# A nanobody against the helical face of an archaeal DUF6782 protein

The surface this binder covers is built mostly from helices, with a few loop residues alongside, and it mixes nonpolar side chains with histidines, glutamates and lysines. It belongs to an archaeal DUF6782 domain-containing protein, of which the sequence here may be a single domain.

Target: MNSKERLKLSWKITNHINKKFCKNRLIIDKILFFNSIRKSKGCGVVHGFYDSNSKMIGIKNDISLIEQIETLCHELTHAYQHQIEKNNKLVHNKVGNKIFSKFMKSTEDILKISLSR

Starting nanobody: QVQLQESGGGLVQAGGSLRLSCAASGTDYPFFRMGWYRQAPGKEREFVATITFLGGTKYADSVKGRFTISRDNAKNTVYLQMNSLKPEDTAVYYCAVSDWPGYPGPSDMDYWGQGTQVTVSS

In silico complex, binder last:
Amino acid sequence: MNSKERLKLSWKITNHINKKFCKNRLIIDKILFFNSIRKSKGCGVVHGFYDSNSKMIGIKNDISLIEQIETLCHELTHAYQHQIEKNNKLVHNKVGNKIFSKFMKSTEDILKISLSR
Amino acid sequence: QVQLQESGGGLVQAGGSLRLSCAASGTDYPFFRMGWYRQAPGKEREFVATITFLGGTKYADSVKGRFTISRDNAKNTVYLQMNSLKPEDTAVYYCAVSDWPGYPGPSDMDYWGQGTQVTVSS
């Protein structure tokens, strides 16, 4: 999968999650792929980030596509916590883990449809 | 709380097969990453295999081609199929899980099982 196809898939997943779980209220300004993520974010995740100020998602480029999609779902969970739950602290707790699991299950369904071609 | 229950260990002759299972309970959601680690007597615990929610797998070089990790998200259960077993595979095998994405290092696992003994005789 080339970089254009990957970005298109990333937005397909983001838009689907936004519609299904966020009533289209989620704002993601950019999805970018980086060769390195300069520092650990406060949560210790080094595969990606969600920046609450710019509403940008960054994903590490040199990991597998599956890991990139899982990272996207993780960062969308942080976006949900920030924009929908109105929580300034992006925390790993039971509520966040449930949201992440729902995003992952919904994304799995998208991947099965896409891969069945 | 979260509890991990390993099963499927035992004694097997070299060249044989075993299938380990680990069921996670005490949570109402599947874990992001599930994996297996092992510790032989007098050695440090070592990584064996890990699998993510969407099926991303990683294996230690020493088990590639012989071991297969899989998971059932509906049962919150991870499996390790061990084929072509060797005496050097003898160890206590530990199930471990992580709630949240991170690097796949052994220090990143949040919960650990109590282990199941695997013994491979010559």

Numbering runs sequentially along each chain and follows no antibody scheme. All structures are computed, as is every judgment that a change strengthens, weakens or preserves binding; nothing is measured.

In the starting model, the binder's CDR1 places D28 and Y29 near target N97 and K98, and F32 against target E70, F100 and M104. CDR2 brings T52, F53 and L54 to the helices carrying E70 and M104, while CDR3 lays W100 and P101 against target H74. Substitutions always refer to the binder, and each variant is made from the best design so far and compared with it.

## The tip of CDR2

The F53Y variant's predicted affinity for the target is maintained. In CDR2, F53 rests against target M104 and K105, and tyrosine does the same. The ring is preserved and the added hydroxyl makes no new contact, so the starting design stays in place.

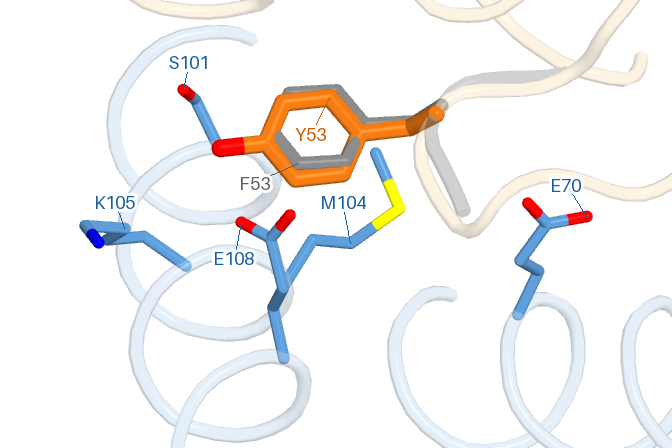
F53Y beside target M104, K105 and E108, with the old side chain gray, the new one orange and target residues blue. These views use one predicted model apiece and draw its polar contacts as dashes; only those that persist from model to model count as bonds in the text.

Swap in L54Y/P101S and the model predicts a far weaker binder. L54 normally lies among target I69, E70, M104 and E108, with its backbone hydrogen-bonded to E70, while CDR3's P101 touches target H74. The variant has no reliable docked structure. Tyrosine may be too bulky for the leucine's site, but this pair cannot separate the two effects.

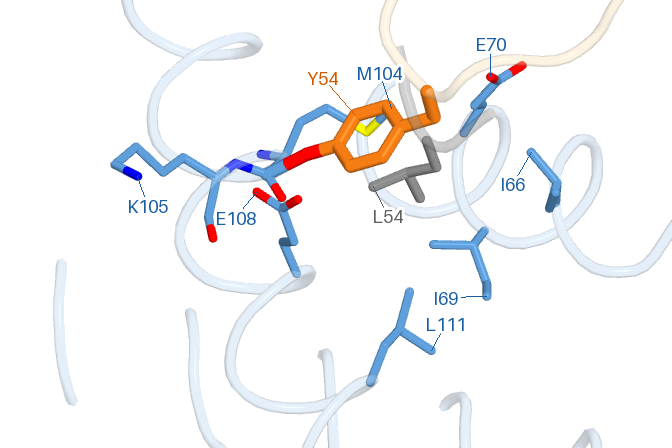
L54Y among target I69, E70, M104 and E108.

The binder bearing F53S is expected to stick to the target far worse than the best design so far, and it cannot be placed with confidence. Serine is small and polar, so the likely loss is the broad nonpolar surface that the ring offers to target M104 and the hydrocarbon stem of K105.

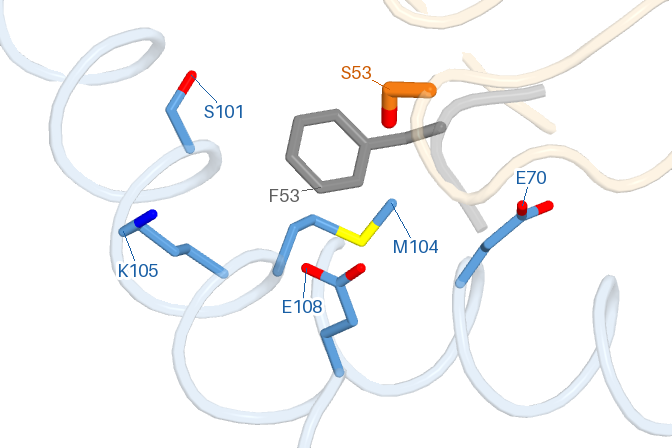
F53S near target M104 and K105.

Engineered into the best design so far, D28Q/F53L greatly loosens predicted binding. Glutamine lacks the charge behind D28's salt bridge to target K98, and leucine replaces the flat ring on target M104 and K105 with a smaller, branched group. No dependable pose remains, and either change could be responsible.

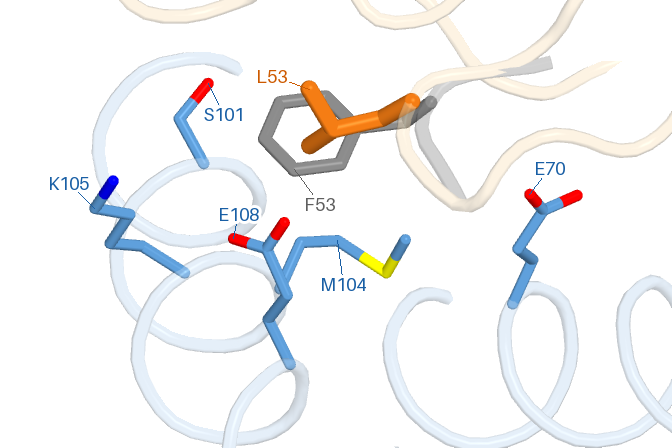
F53L near target M104 and K105.

## CDR1 and the neighbouring loops

Predicted binding with P30A improves, and this variant becomes the best design so far. In CDR1, proline and alanine alike only graze target S101. The gains appear elsewhere: binder F53 now also reaches target E108, and binder W100 forms a hydrogen bond to target N97. Releasing proline's backbone constraint may let the loops settle more closely on the target.

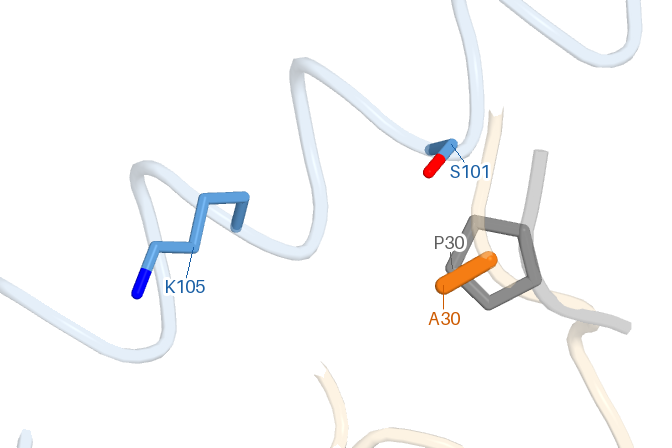
P30A near target S101 and K105.

For A30G/L54P, the computed verdict is strongly detrimental, with no trustworthy pose. Glycine makes CDR1 more flexible where alanine only brushed target S101. Proline shortens the side chain that now lies against target I69, E70, E108 and L111, and removes the backbone NH, which could cost the hydrogen bond to E70. Neither effect is isolated.

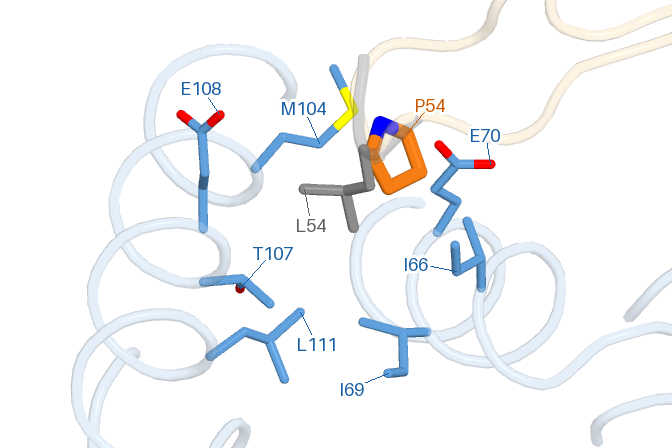
L54P, laid onto the earlier design's pose, near target I69, E70, E108 and L111.

The D28E/D99L variant's predicted affinity is essentially unchanged. Glutamate keeps the salt bridge to target K98, as a slightly longer acid reasonably can. In CDR3, D99 both touches and hydrogen-bonds to target N97, whereas leucine holds it only through the backbone. Binder Y29 and W100 also lose their hydrogen bonds to N97, so this polar network seems to have some slack. The pair is not carried forward.

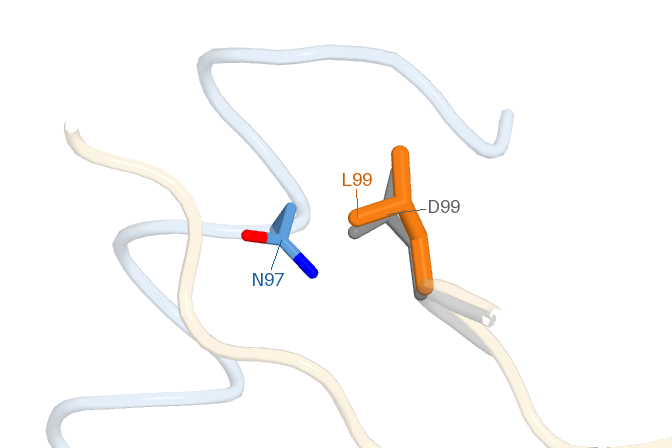
D99L beside target N97.

Swap in D28Y/L54V and the binder is predicted to end up much weaker. Tyrosine gives up the charge pairing with target K98. Valine is nonpolar like leucine, but it is shorter and branches next to the backbone, so it may fall short of target I69 and L111. Without a credible complex, the loss cannot be assigned to either site.

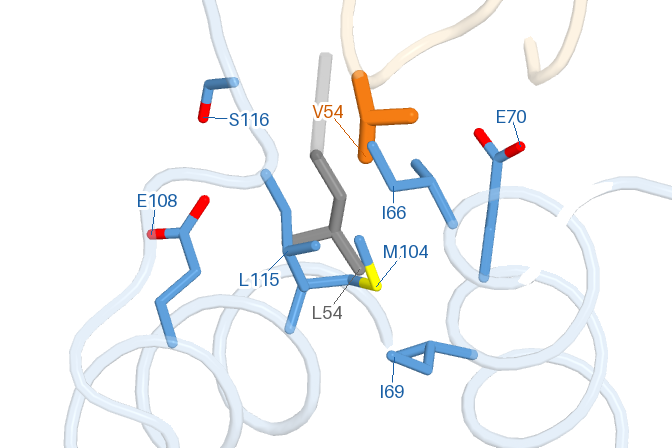
L54V near target I69, E70, M104 and E108.

## The helices around target E70 and M104

The binder bearing F53Y, this time alongside A30, is expected to stick about as well as the best design so far. Both rings lie on target M104, K105 and E108. The hydroxyl again seems to be tolerated without adding anything, and phenylalanine is retained.

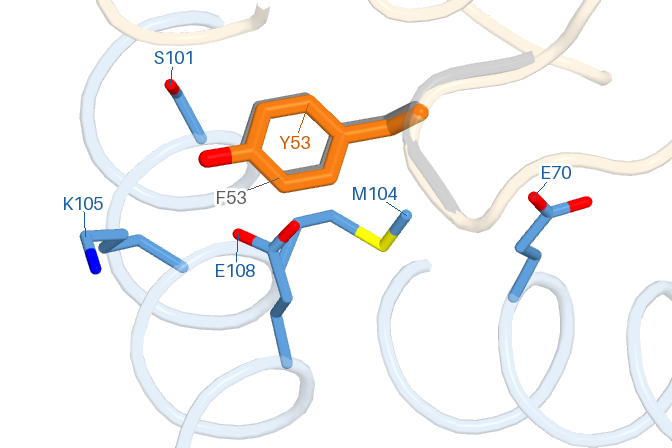
F53Y against target M104, K105 and E108.

Introducing Y29H/L54H sharply loosens modelled binding and leaves the docking uncertain. CDR1's Y29 hydrogen-bonds to target N97 and lies along N97, K98 and S101, a span that the shorter histidine may not cover. At binder position 54, histidine brings a polar ring to the nonpolar target residues I69 and L111. Both are plausible costs.

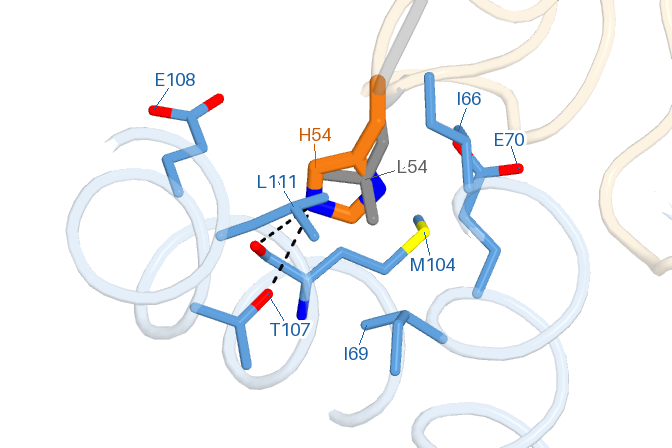
L54H among target I69, E70, E108 and L111.

Predicted binding with L54H/D99V worsens greatly, again without a reliable pose. Histidine displaces the leucine from its site by target I69 and L111, and valine has no polar side chain to offer target N97. Since leucine was tolerated at binder position 99 alongside E28, suspicion leans toward L54H, although valine's branching could impose its own strain.

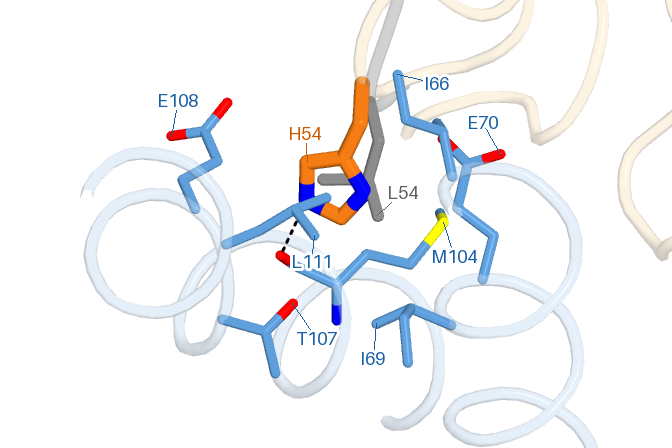
L54H near target I69, E70, M104 and L111.

For Y29N/F53W, the prediction is strongly unfavorable, and no convincing complex emerges. Asparagine can hydrogen-bond but lacks the ring that Y29 lays along target N97, K98 and S101. Tryptophan stays aromatic yet may be too large for the space by target M104, K105 and E108. Because the changes come together, tryptophan itself is not ruled out.

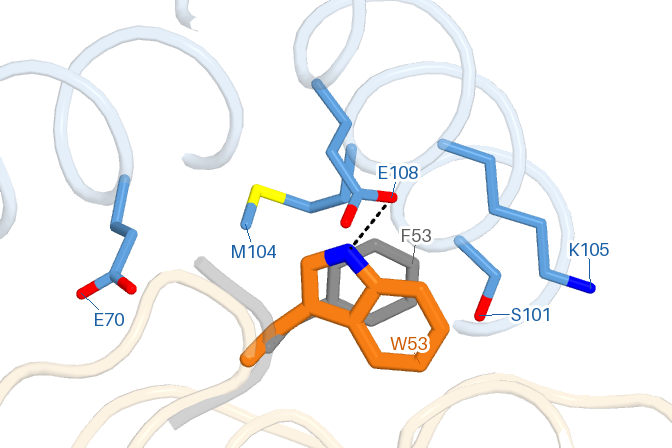
F53W near target M104, K105 and E108.

The F53E variant's predicted affinity drops steeply, and its position on the target is unresolved. Glutamate might in principle pair with target K105, but it also puts negative charge near target E108 and removes the ring from M104. As with serine, the inference is that a polar side chain makes a poor replacement for aromatic packing.

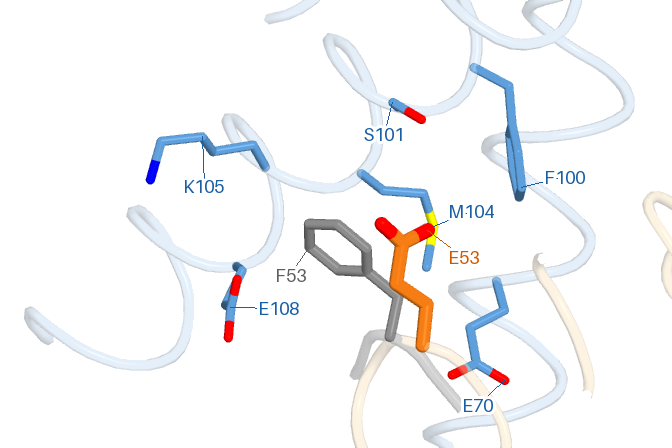
F53E near target M104, K105 and E108.

Swap in F32L/L54P and a far weaker binder is expected. CDR1's F32 meets target E70, F100 and M104, and leucine offers that patch less surface. Proline again alters both the side chain and the backbone that binder position 54 presents to E70. With no dependable pose, and L54P already part of another large loss, little can be concluded about F32L itself.

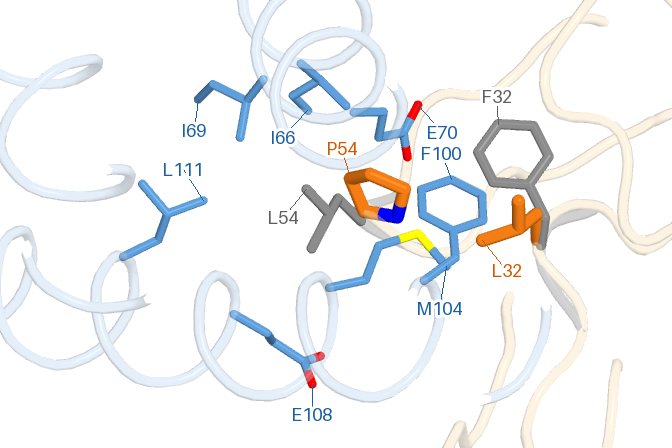
F32L/L54P, laid onto the earlier design's pose, near target I69, E70, F100 and M104.

The binder bearing Y29N/F53P is predicted to stick far worse than the best design so far and finds no well-defined placement. It lacks the ring along target N97 and K98 as well as the ring on target M104, K105 and E108. Proline may also distort CDR2, but these costs cannot be told apart.

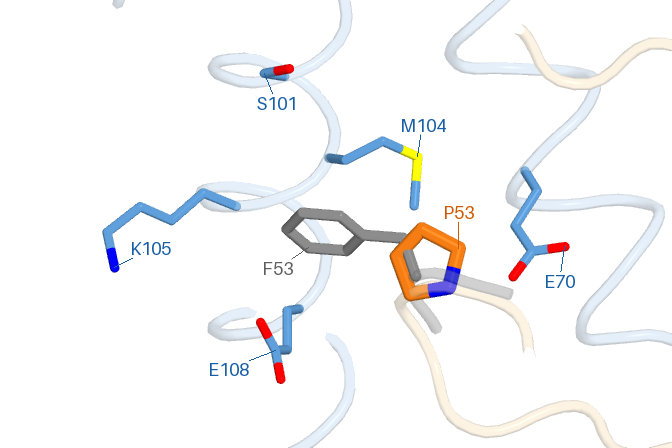
F53P near target M104, K105 and E108.

Engineered into the best design so far, Y29V/F53G loosens predicted binding, though less severely, and the binder shifts on the target. V29 has no lasting contact, and G53 only skims target E70 and M104. Binder D28 loses its salt bridge to target K98, and binder F32 leaves E70 and M104. Meanwhile, binder F31 moves onto target M104, K105 and E108, the very patch F53 occupied. This stand-in ring may soften the loss, which would fit a preference for an aromatic group there.

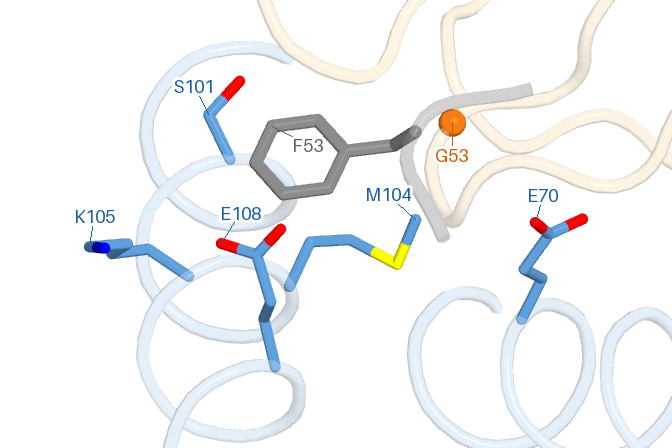
F53G near target E70, M104, K105 and E108.

## CDR3 and the target's histidines

Modelled binding with F53Y/P101S improves, giving a new best design so far. Y53 keeps the ring contacts with target M104, K105 and E108. Binder P101 lay against target H74 and F100, whereas serine meets target H92, and the adjacent binder W100 gains contact with target H78 and Q81.

Since F53Y alone made no clear difference on the same background, P101S is the likely source of the gain, perhaps by freeing CDR3 to seat its tryptophan more fully. This also points toward L54Y as the cause of the earlier L54Y/P101S loss, although the background differed.

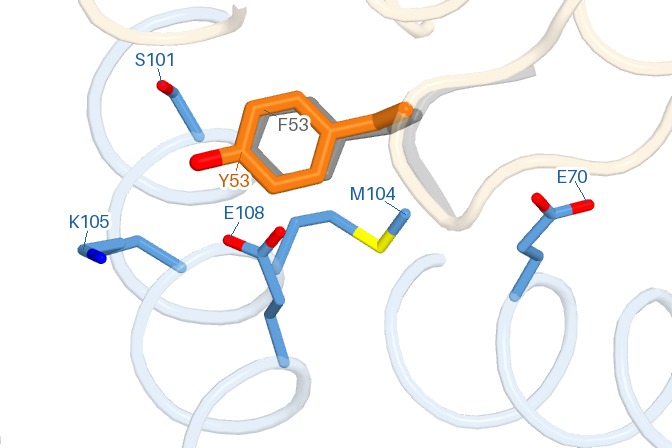
F53Y beside target M104, K105 and E108.

For Y53T/Y103D, the computed verdict is strongly detrimental, and the binder cannot be docked reliably. Threonine removes the ring from target M104, K105 and E108. In CDR3, Y103 touches target H47 and hydrogen-bonds to target T71, and aspartate replaces it with a short acid near target E75. Lost packing and charge repulsion are both possible explanations.

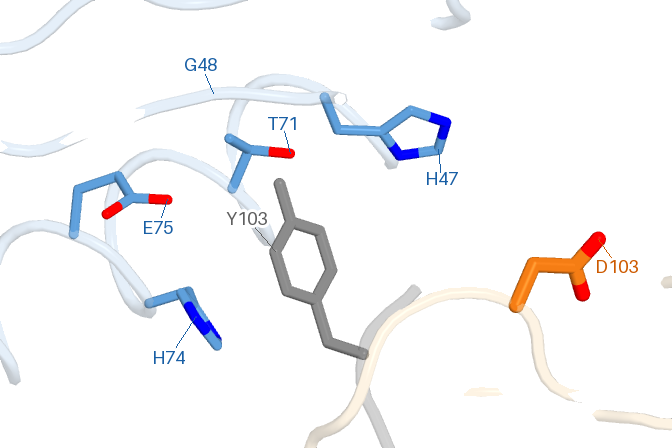
Y103D, laid onto the earlier design's pose, near target H47, T71, H74 and E75.

The G56A/Y103K variant's predicted affinity increases, and both substitutions are kept. In CDR2, G56 only brushes target I66 and E70, and alanine adds a faint touch on E67. K103 gives up tyrosine's contacts with target H47 and T71 and finds no stable partner, so those contacts appear dispensable. The contacts do not explain the gain, and neither substitution can be credited alone.

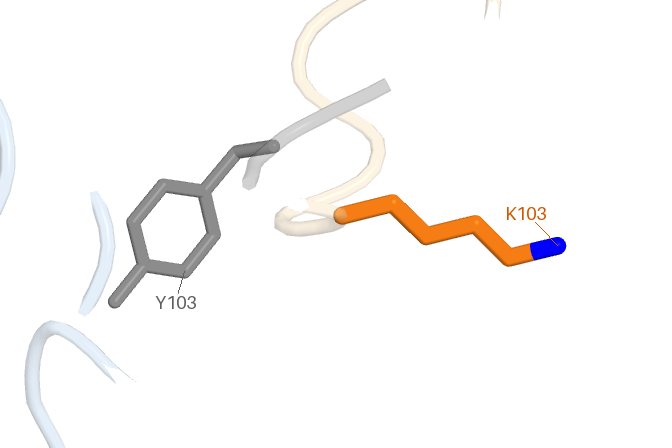
Y103K, with the old binder laid onto the new pose and no target residue close enough to be drawn.

## The interface as a whole

The best design overall carries P30A/F53Y/G56A/P101S/Y103K. It is predicted to bind far better than the starting nanobody, and its modelled interface is moderately confident.

Final nanobody: QVQLQESGGGLVQAGGSLRLSCAASGTDYAFFRMGWYRQAPGKEREFVATITYLGATKYADSVKGRFTISRDNAKNTVYLQMNSLKPEDTAVYYCAVSDWSGKPGPSDMDYWGQGTQVTVSS

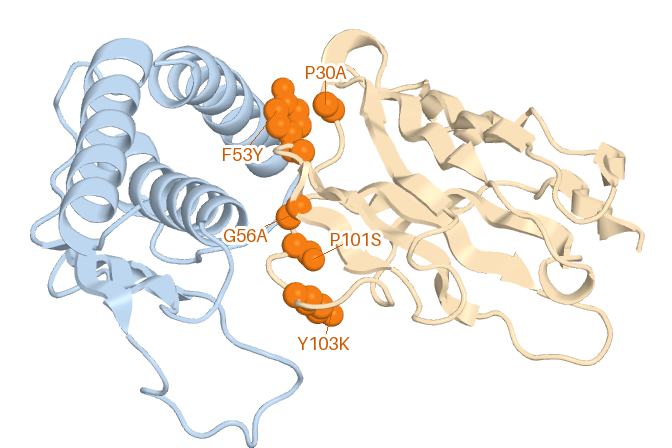
The final complex, with the target pale blue, the binder pale orange and the side chains that differ from the start as orange spheres.

In CDR2, the predictions favor phenylalanine or tyrosine at binder position 53, lying on target M104, K105 and E108, and disfavor serine or glutamate there. They also favor keeping L54, which fits against target I69 and L111 while its backbone bonds to E70. Every variant replacing it does far worse, though each carries a second substitution. Binder T52 and the framework residue N73 add hydrogen bonds to target E70 and E108, respectively.

In CDR1, the favored pattern is an acid at position 28 facing target K98, tyrosine at 29 along target N97, and phenylalanine at 32 against target F100 and M104, although all of these were varied only in pairs. In CDR3, W100 is never substituted but spreads across target H74, T77, H78, Q81, H92 and N97, with binder D99 bonding to N97 and the backbone of binder S101 to H92.

Overall, the predictions favor preserving these aromatic and leucine contacts and adjusting the residues beside them, with alanine at binder position 30 and serine at 101 in place of proline. They weigh against stripping the ring from position 53, or bringing proline or polar side chains into the tip of CDR2 in place of its nonpolar contacts.